A binder for this site on a Clostridioides protein of the phage integrase family must accommodate two kinds of chemistry. Hydrophobic side chains, mostly carried on helices, lie among charged and polar groups that are costly to remove from water without supplying a partner. The variants of a 71-residue minibinder compared here meet that surface in different ways. All structures and binding outcomes are computed predictions, and none is a measurement.

The target sequence, possibly a single domain of the protein, is: MRVEPIENKKDIEKLKRYFKNKGKIRDLTLITLGLNIGFRIEDILKLKVKDVYKKREINIKESKTGKRIRKPINDSLKEILDIYCKDKPTNEYLFKSQKGENEAISTTQAYRIIKKASKACRIKLNIGTHSMRKTHGLHIFKDKGIEVAQRALNHANQIDTLTYIGVVQKQADDAIMKLNL

The starting binder sequence is: SEEMREEEREIRAHERKMKALIKAILANIKIIENPKGKSKAEKRAVVRTIKALQKQLSYTIIMYLFAKDDR

In silico complex, binder last:
């Protein structure tokens, strides 16, 4: 079954608090970055300290699509990155495994981390690594609309259909306002 | 593969639902733009229907984007 986005912000805060209370700063950083940036997990796990630390944005080439995407580092993400990355070598993987000299955690390990936290927090959704990206897209959609969400997911424009839908939604809103009940 | 065919069917299902919701919204807009003979209560019911359809359309759009993103 497909993993689900986290619509309820209280569940997001439960996950963050779970990692914070257990002193799991790497895992807290993983979910905070995933939610605020919305990259696919394979691209998150390729990040190095130098790609994010003291930066205003993260700029990558997506592994799946080959397209470039830039994402701003907001204040809440910057705060945890400043703490987490302090004194780390610049060429170290951001989400370094305890195994080996300098290896990222695997996608399987990232999934287990998120799944364990979700179960401990009693989140009844089917949560996995892609849930961070879906959550990012969902909250942007709710706050800024479909065109911004489409860009946040780095999708090519679905121009004719989505433009037409926007016109129809505006037409409905205008008609309701003119009715002046 | 069967997984790819299932994903394609899901995308097309969302597309069909978006088209149906658009048609329903447009039909209800026509009702409130020419509301001859309708009471205030009837007009309010049509407005509630439009708003419900708009919510369903918004949800269907984001689910469509997720389905495309999963490919």

Throughout, residues belong to the binder unless identified as the target's. In the starting model, Ile22, Ile25, Leu26, Ile29 and Ile32 of helix 1 follow the target from Tyr164 to Leu179. Helix 2 runs back across the site, from Lys43 beside target Leu181 to Asp69 and Asp70 among the target's basic residues. Each mutant is made from, and compared with, the baseline, meaning the best design so far.

For F66M with A67Q, the prediction is that binding deteriorates. Near the end of helix 2, Phe66 rests against target Pro5, Lys134 and Leu138, whereas Ala67 only grazes target Arg2. Losing the aromatic ring is a plausible cause, but the mutant cannot be placed reliably on the target and the substitutions are not tested separately.

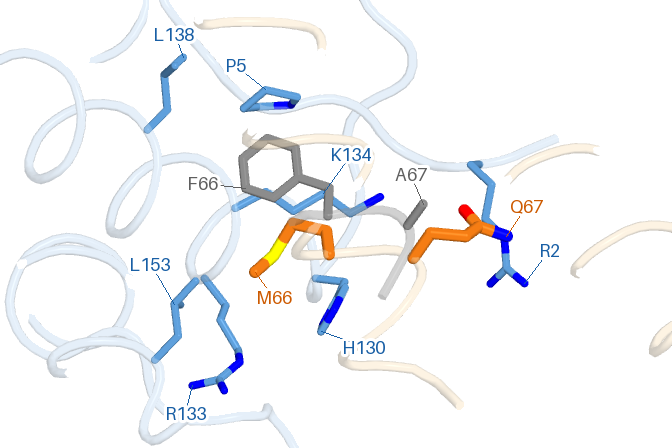
F66M and A67Q near target Arg2, Pro5, Lys134 and Leu138, with old side chains in gray, new ones in orange and target residues in blue. Only one of the repeated predictions is pictured each time, with dashes for its possible hydrogen bonds; the text goes by what most predictions agree on, which may be fewer bonds.

For I29W with Q54L, predicted binding is lower. Ile29 lies against target Gln171 and Ala172, while Gln54, midway along helix 2, hydrogen bonds to target Gln169 and Asp173. The mutant's position is uncertain, so either crowding by tryptophan or the inability of the leucine side chain to hydrogen bond could be responsible.

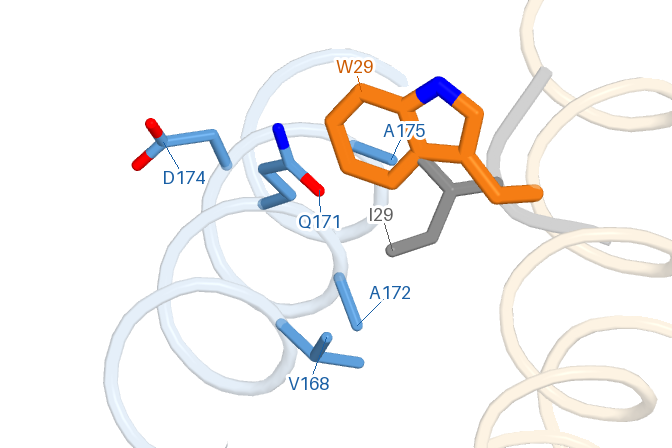
I29W beside target Val168, Gln171, Ala172 and Ala175.

When it comes to E7W, modelled binding stays where it was. Glutamate and tryptophan alike only brush target Arg2 from the start of helix 1, suggesting that a large ring has little to bury here. The starting design remains the baseline.

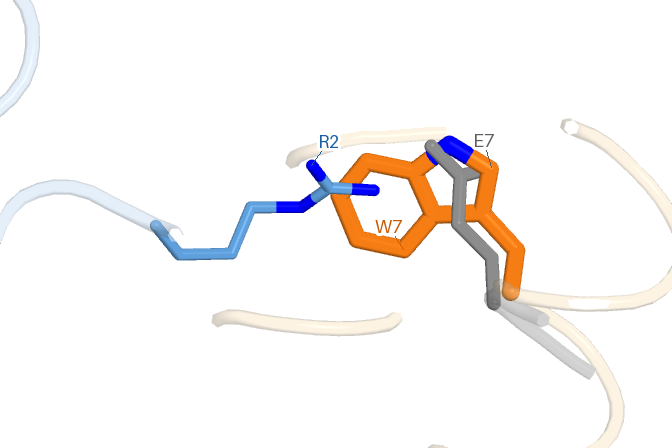
E7W and target Arg2.

Relative to the baseline, R71E is predicted to give an equivalent binder. This terminal loop residue keeps its backbone hydrogen bond with target Lys64, which may explain why reversing its charge matters so little.

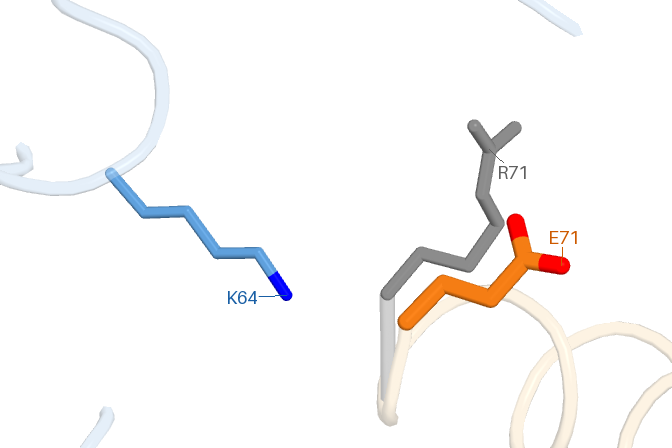
R71E and target Lys64.

After K68T and D70R, the binder is expected to hold the target about as tightly as the baseline does. At the end of helix 2, Asp70 forms salt bridges with target Arg2 and Lys134 and a hydrogen bond with target His130, which Arg70 exchanges for a backbone hydrogen bond with target Arg40. Thr68 gains a hydrogen bond to target Gln158, which lysine scarcely reaches. Gains may offset losses, and neither substitution is kept.

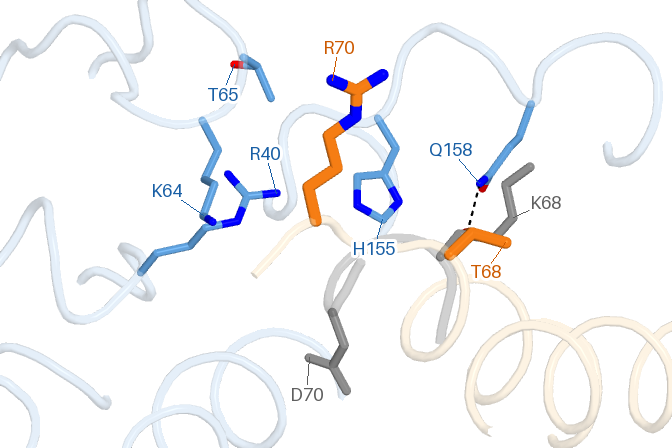
D70R and K68T near target Arg40, Lys64 and Gln158, with the old binder laid onto the new pose.

If the binder acquires M18E, I29Y and I32R, the complex is predicted to be far less stable. In the baseline, Met18 skims target Ile165, Ile29 meets target Gln171 and Ala172, and Ile32 nestles among target Ala175, Ile176 and Leu179. No dependable arrangement emerges for the mutant. Charges and a bulky ring probably suit this hydrophobic face of helix 1 poorly, although their individual costs are unknown.

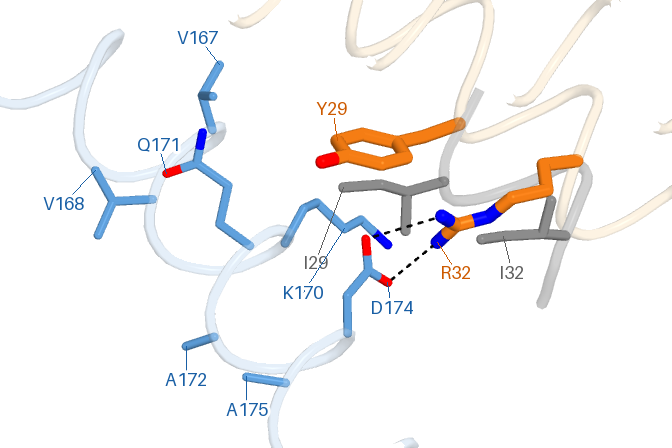
I29Y and I32R near target Gln171, Ala172 and Ala175.

The computed result for Q54N is that binding holds steady. The shorter amide loses the hydrogen bond to target Asp173 but still lies against target Gln169, with which it has a backbone hydrogen bond. The lost link appears dispensable in this setting, although the baseline retains glutamine.

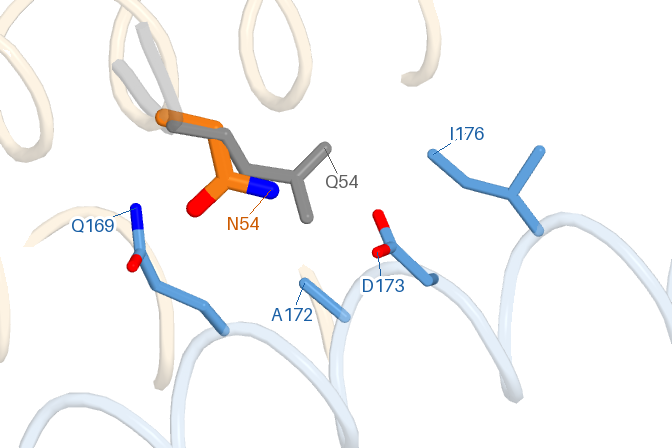
Q54N beside target Gln169 and Asp173.

For I62L, predicted binding is higher. Leucine preserves the contacts of this helix 2 position with target Leu138 and Phe141 and also reaches target Ile146. Nearby, Ser58 now meets target Ile146 and Tyr59 meets target Phe141, although some packing is lost elsewhere, including that of Leu65 against target Ile146. Since the side chains are isomers, the benefit probably comes from shape, with branching farther from the backbone suiting both the hydrophobic patch and the helix. This mutant becomes the baseline.

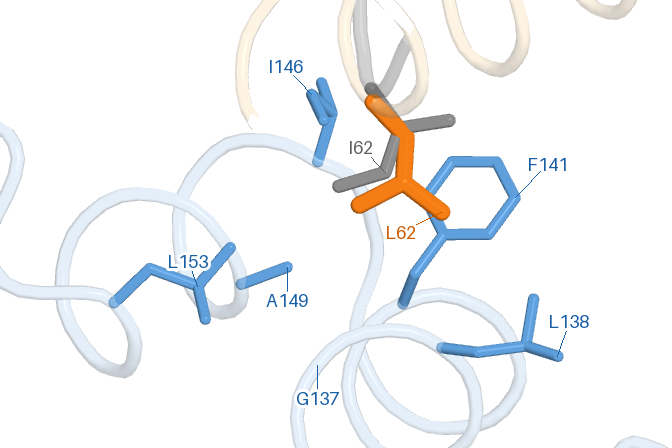
I62L among target Leu138, Phe141 and Ile146.

With I29L, I32V and S58I, modelled binding gets much worse. The original isoleucines cover the target from Gln171 to Leu179, while Ser58 on helix 2 fits against target Phe141 and Ile146 and hydrogen bonds to target Gln169. The mutant has no well-defined placement. Reshaped packing on helix 1, or a branched hydrocarbon in place of the small hydroxyl, might account for the decline.

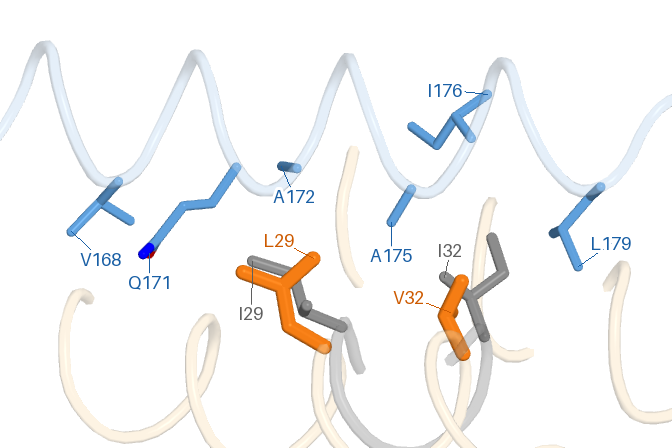
I29L and I32V facing target Gln171, Ala172, Ala175, Ile176 and Leu179.

Relative to the baseline, I22P with D69N is predicted to make a poorer binder. Pro22 still touches target Tyr164 and Val168 but loses target Ile165, and proline tends to disrupt helices. Neutral Asn69 gives up the salt bridges with target Arg40 and Arg133. Asp70 takes these over at the expense of its own bridge to target Lys134, suggesting that this basic region calls for a carboxylate. Either substitution could carry the penalty.

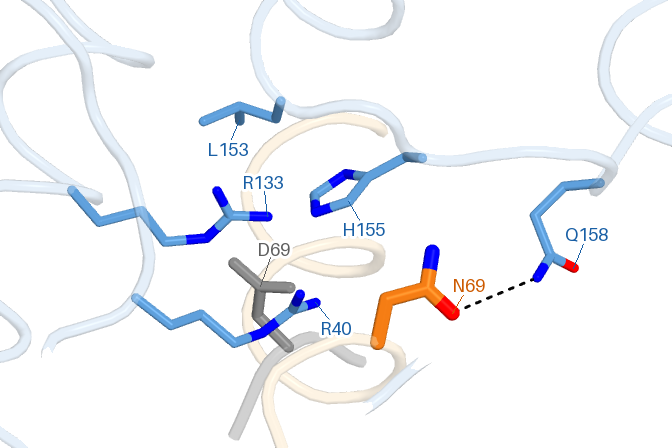
D69N near target Arg40, Arg133 and His155.

After K43R and V47F, the binder's predicted grip is about as tight as the baseline's. Early in helix 2, Arg43 fails to maintain lysine's contacts with target Leu179 and Leu181, while Phe47 keeps target Ile176 and extends to target Leu179. Gln54 also loses some contact with target Gln169. The ring may compensate for these losses, but the pair is not carried forward.

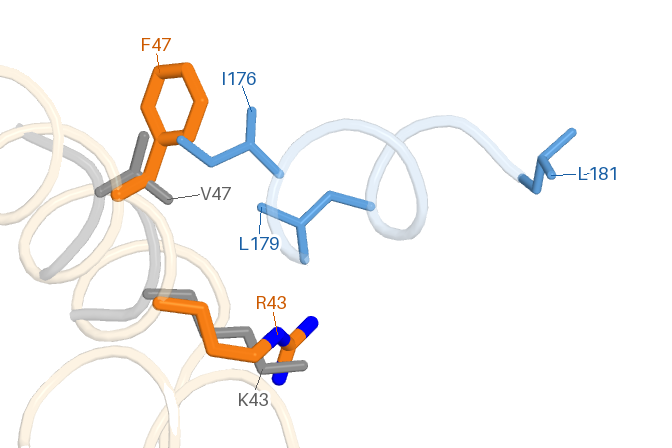
V47F and K43R beside target Ile176, Leu179 and Leu181.

Should the binder acquire K43Y and Q54R, the complex is expected to be about as stable as before. Tyr43 makes only glancing contact with target Leu179 and Leu181. Arg54 stays against target Gln169 and Ala172, trading glutamine's hydrogen bonds for a salt bridge with target Asp173, while Ile50 and Lys51 lose touch with target Ile176. The charge pair may balance the reduced packing, and the baseline is unchanged.

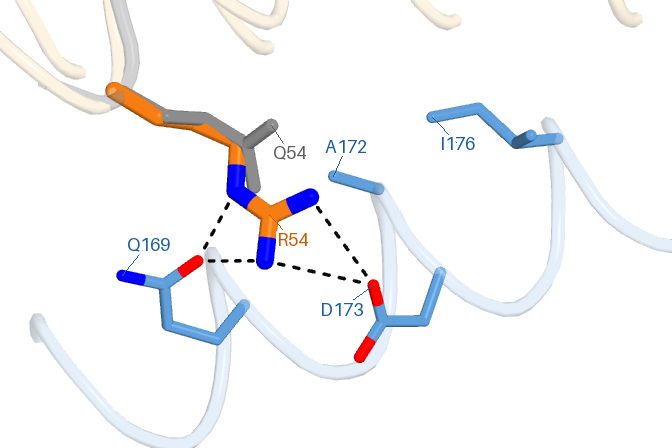
Q54R near target Gln169, Ala172 and Asp173.

For K51R, Y59W and I61A, all on helix 2, the prediction is that binding improves greatly. Arg51 keeps lysine's contact with target Ile176 and adds a salt bridge to target Asp173. Trp59 lies against target Leu138, whereas tyrosine meets target Phe141. Ala61 retains target Ile146 but relinquishes target Leu162 and Ile165.

The smaller residue may let its neighbours settle differently, since Tyr64 now reaches target Ile159 and Leu162 and Met18 reaches target Thr161, although Ile22, Leu26 and Ser58 lose some packing. No substitution can be credited alone, and all three enter the baseline.

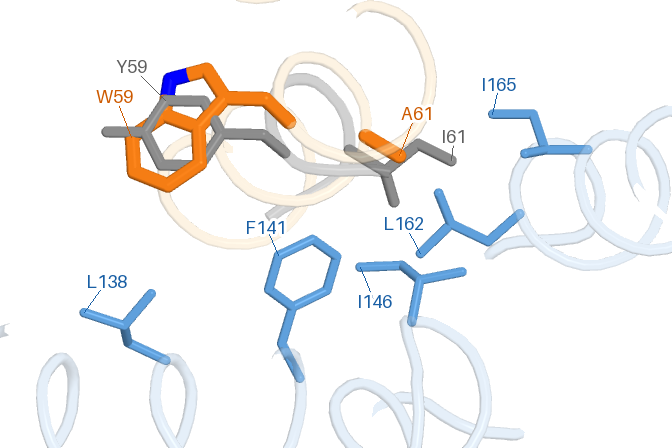
I61A and Y59W among target Leu138, Phe141, Ile146, Leu162 and Ile165.

For E10Q, I32V and Q54K, computed binding is lower. On helix 1, Gln10 cannot sustain the salt bridge to target Arg2, and the shorter Val32 keeps target Ala175 and Leu179 but misses target Ile176. Lys54 replaces hydrogen bonds with a salt bridge to target Asp173. Arginine makes a similar exchange in an earlier mutant without a net penalty, which tentatively points toward the helix 1 substitutions.

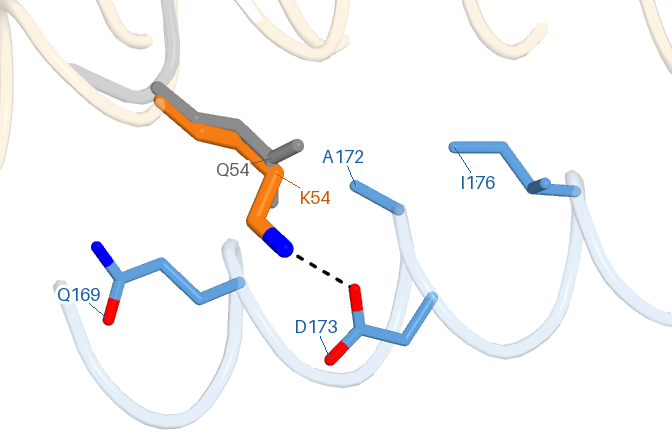
Q54K near target Gln169, Ala172 and Asp173.

In the case of K43L with K68L, predicted binding gets better. At opposite ends of helix 2, the leucines inherit the lysines' partners: target Leu179 and Leu181 for position 43, and target Ile159 for position 68. The contacts themselves therefore do not explain the gain, but leucine may cover these hydrophobic groups without the cost of partly desolvating a charge. Both substitutions are carried forward.

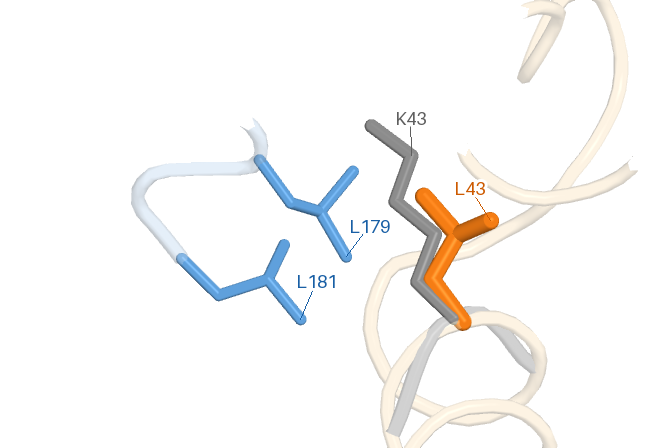
K43L beside target Leu179 and Leu181.

Against this baseline, S58L with L65T yields what is modelled as a poorer binder. Leu58 adds packing against target Ile146 and Gln169 but forfeits serine's hydrogen bond to the latter. Thr65 hydrogen bonds to target Gln150 yet loses leucine's reach to target Ile146, Ala149 and Leu153, and nearby Leu68 parts from target Ile159. The reduced hydrophobic cover is a likely contributor, though bulk at position 58 may also matter.

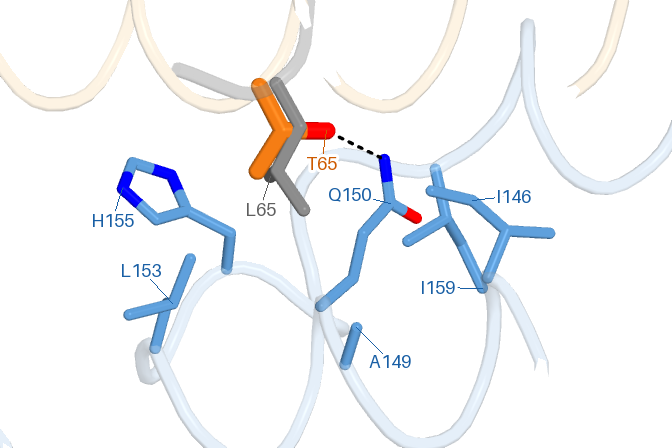
L65T among target Ile146, Ala149, Gln150, Leu153 and His155.

After V47W, the binder is expected to hold the target more loosely than the baseline does. Both side chains touch only target Ile176, so the contacts leave the decline unexplained. Phenylalanine is tolerated here alongside K43R in an earlier baseline, and the larger indole may simply be harder to accommodate.

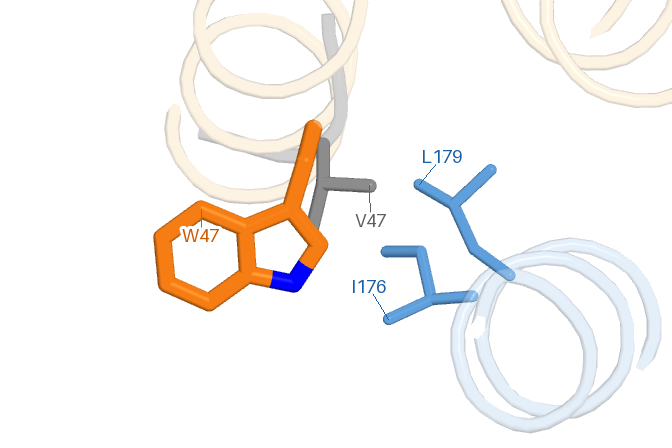
V47W beside target Ile176 and Leu179.

If the binder takes on R51K and Q54N, the complex is predicted to be less stable. Lys51 loses the salt bridge to target Asp173 and scarcely reaches target Ile176, from which Ile50 also separates. Asn54 loses the hydrogen bonds to target Gln169 and Asp173. Because Q54N alone is neutral in the starting design, the cost may arise from losing arginine, or from shortening both side chains in the present background.

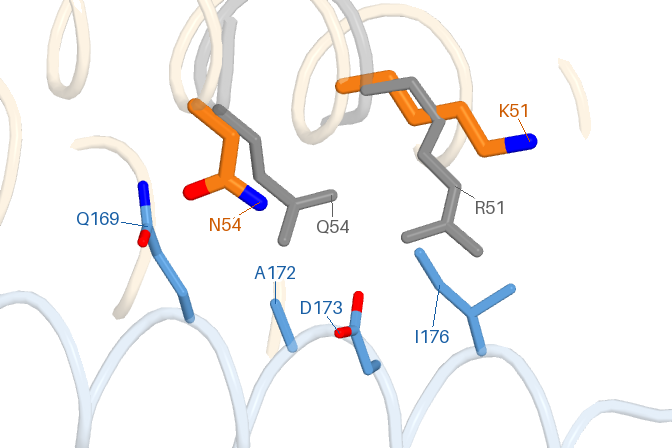
Q54N and R51K near target Gln169, Asp173 and Ile176.

The best design overall combines K43L, K51R, Y59W, I61A, I62L and K68L. It is predicted to bind far better than the starting design, and its interface is modelled with confidence.

Its sequence is: SEEMREEEREIRAHERKMKALIKAILANIKIIENPKGKSKAELRAVVRTIRALQKQLSWTALMYLFALDDR

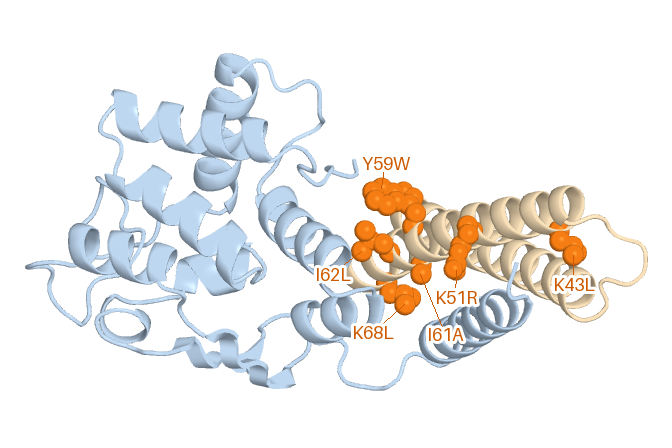
The whole final complex, with the target in pale blue, the binder in pale orange and side chains that differ from the start as orange spheres.

The predictions favor a closely fitted hydrophobic face spanning both helices. Leu62, the clearest individual preference, covers target Leu138, Phe141 and Ile146, with Leu65 and Phe66 extending the patch toward target Leu153. Trp59 and the small Ala61 are favored as a set with Arg51. Ile29 and Ile32 suit the target helix from Gln171 to Leu179, and leucines at positions 43 and 68 are jointly preferred to lysines at the hydrophobic margins.

The favored polar residues have specific partners. Arg51 and Gln54 engage target Asp173, Gln54 and Ser58 hydrogen bond to target Gln169, and the acidic Glu10, Asp69 and Asp70 meet target Arg2, Arg40, Arg133 and Lys134. Positions 7 and 71 tolerate the changes tested, as do positions 54 and 70 in some settings. The predictions argue directly against tryptophan at position 47. With less certainty, because the evidence comes from combined substitutions, they also argue against replacing Ile29, Ile32 or Phe66, enlarging Ser58, shortening Leu65, neutralizing Glu10 or Asp69, and putting proline or charge into the hydrophobic face of helix 1.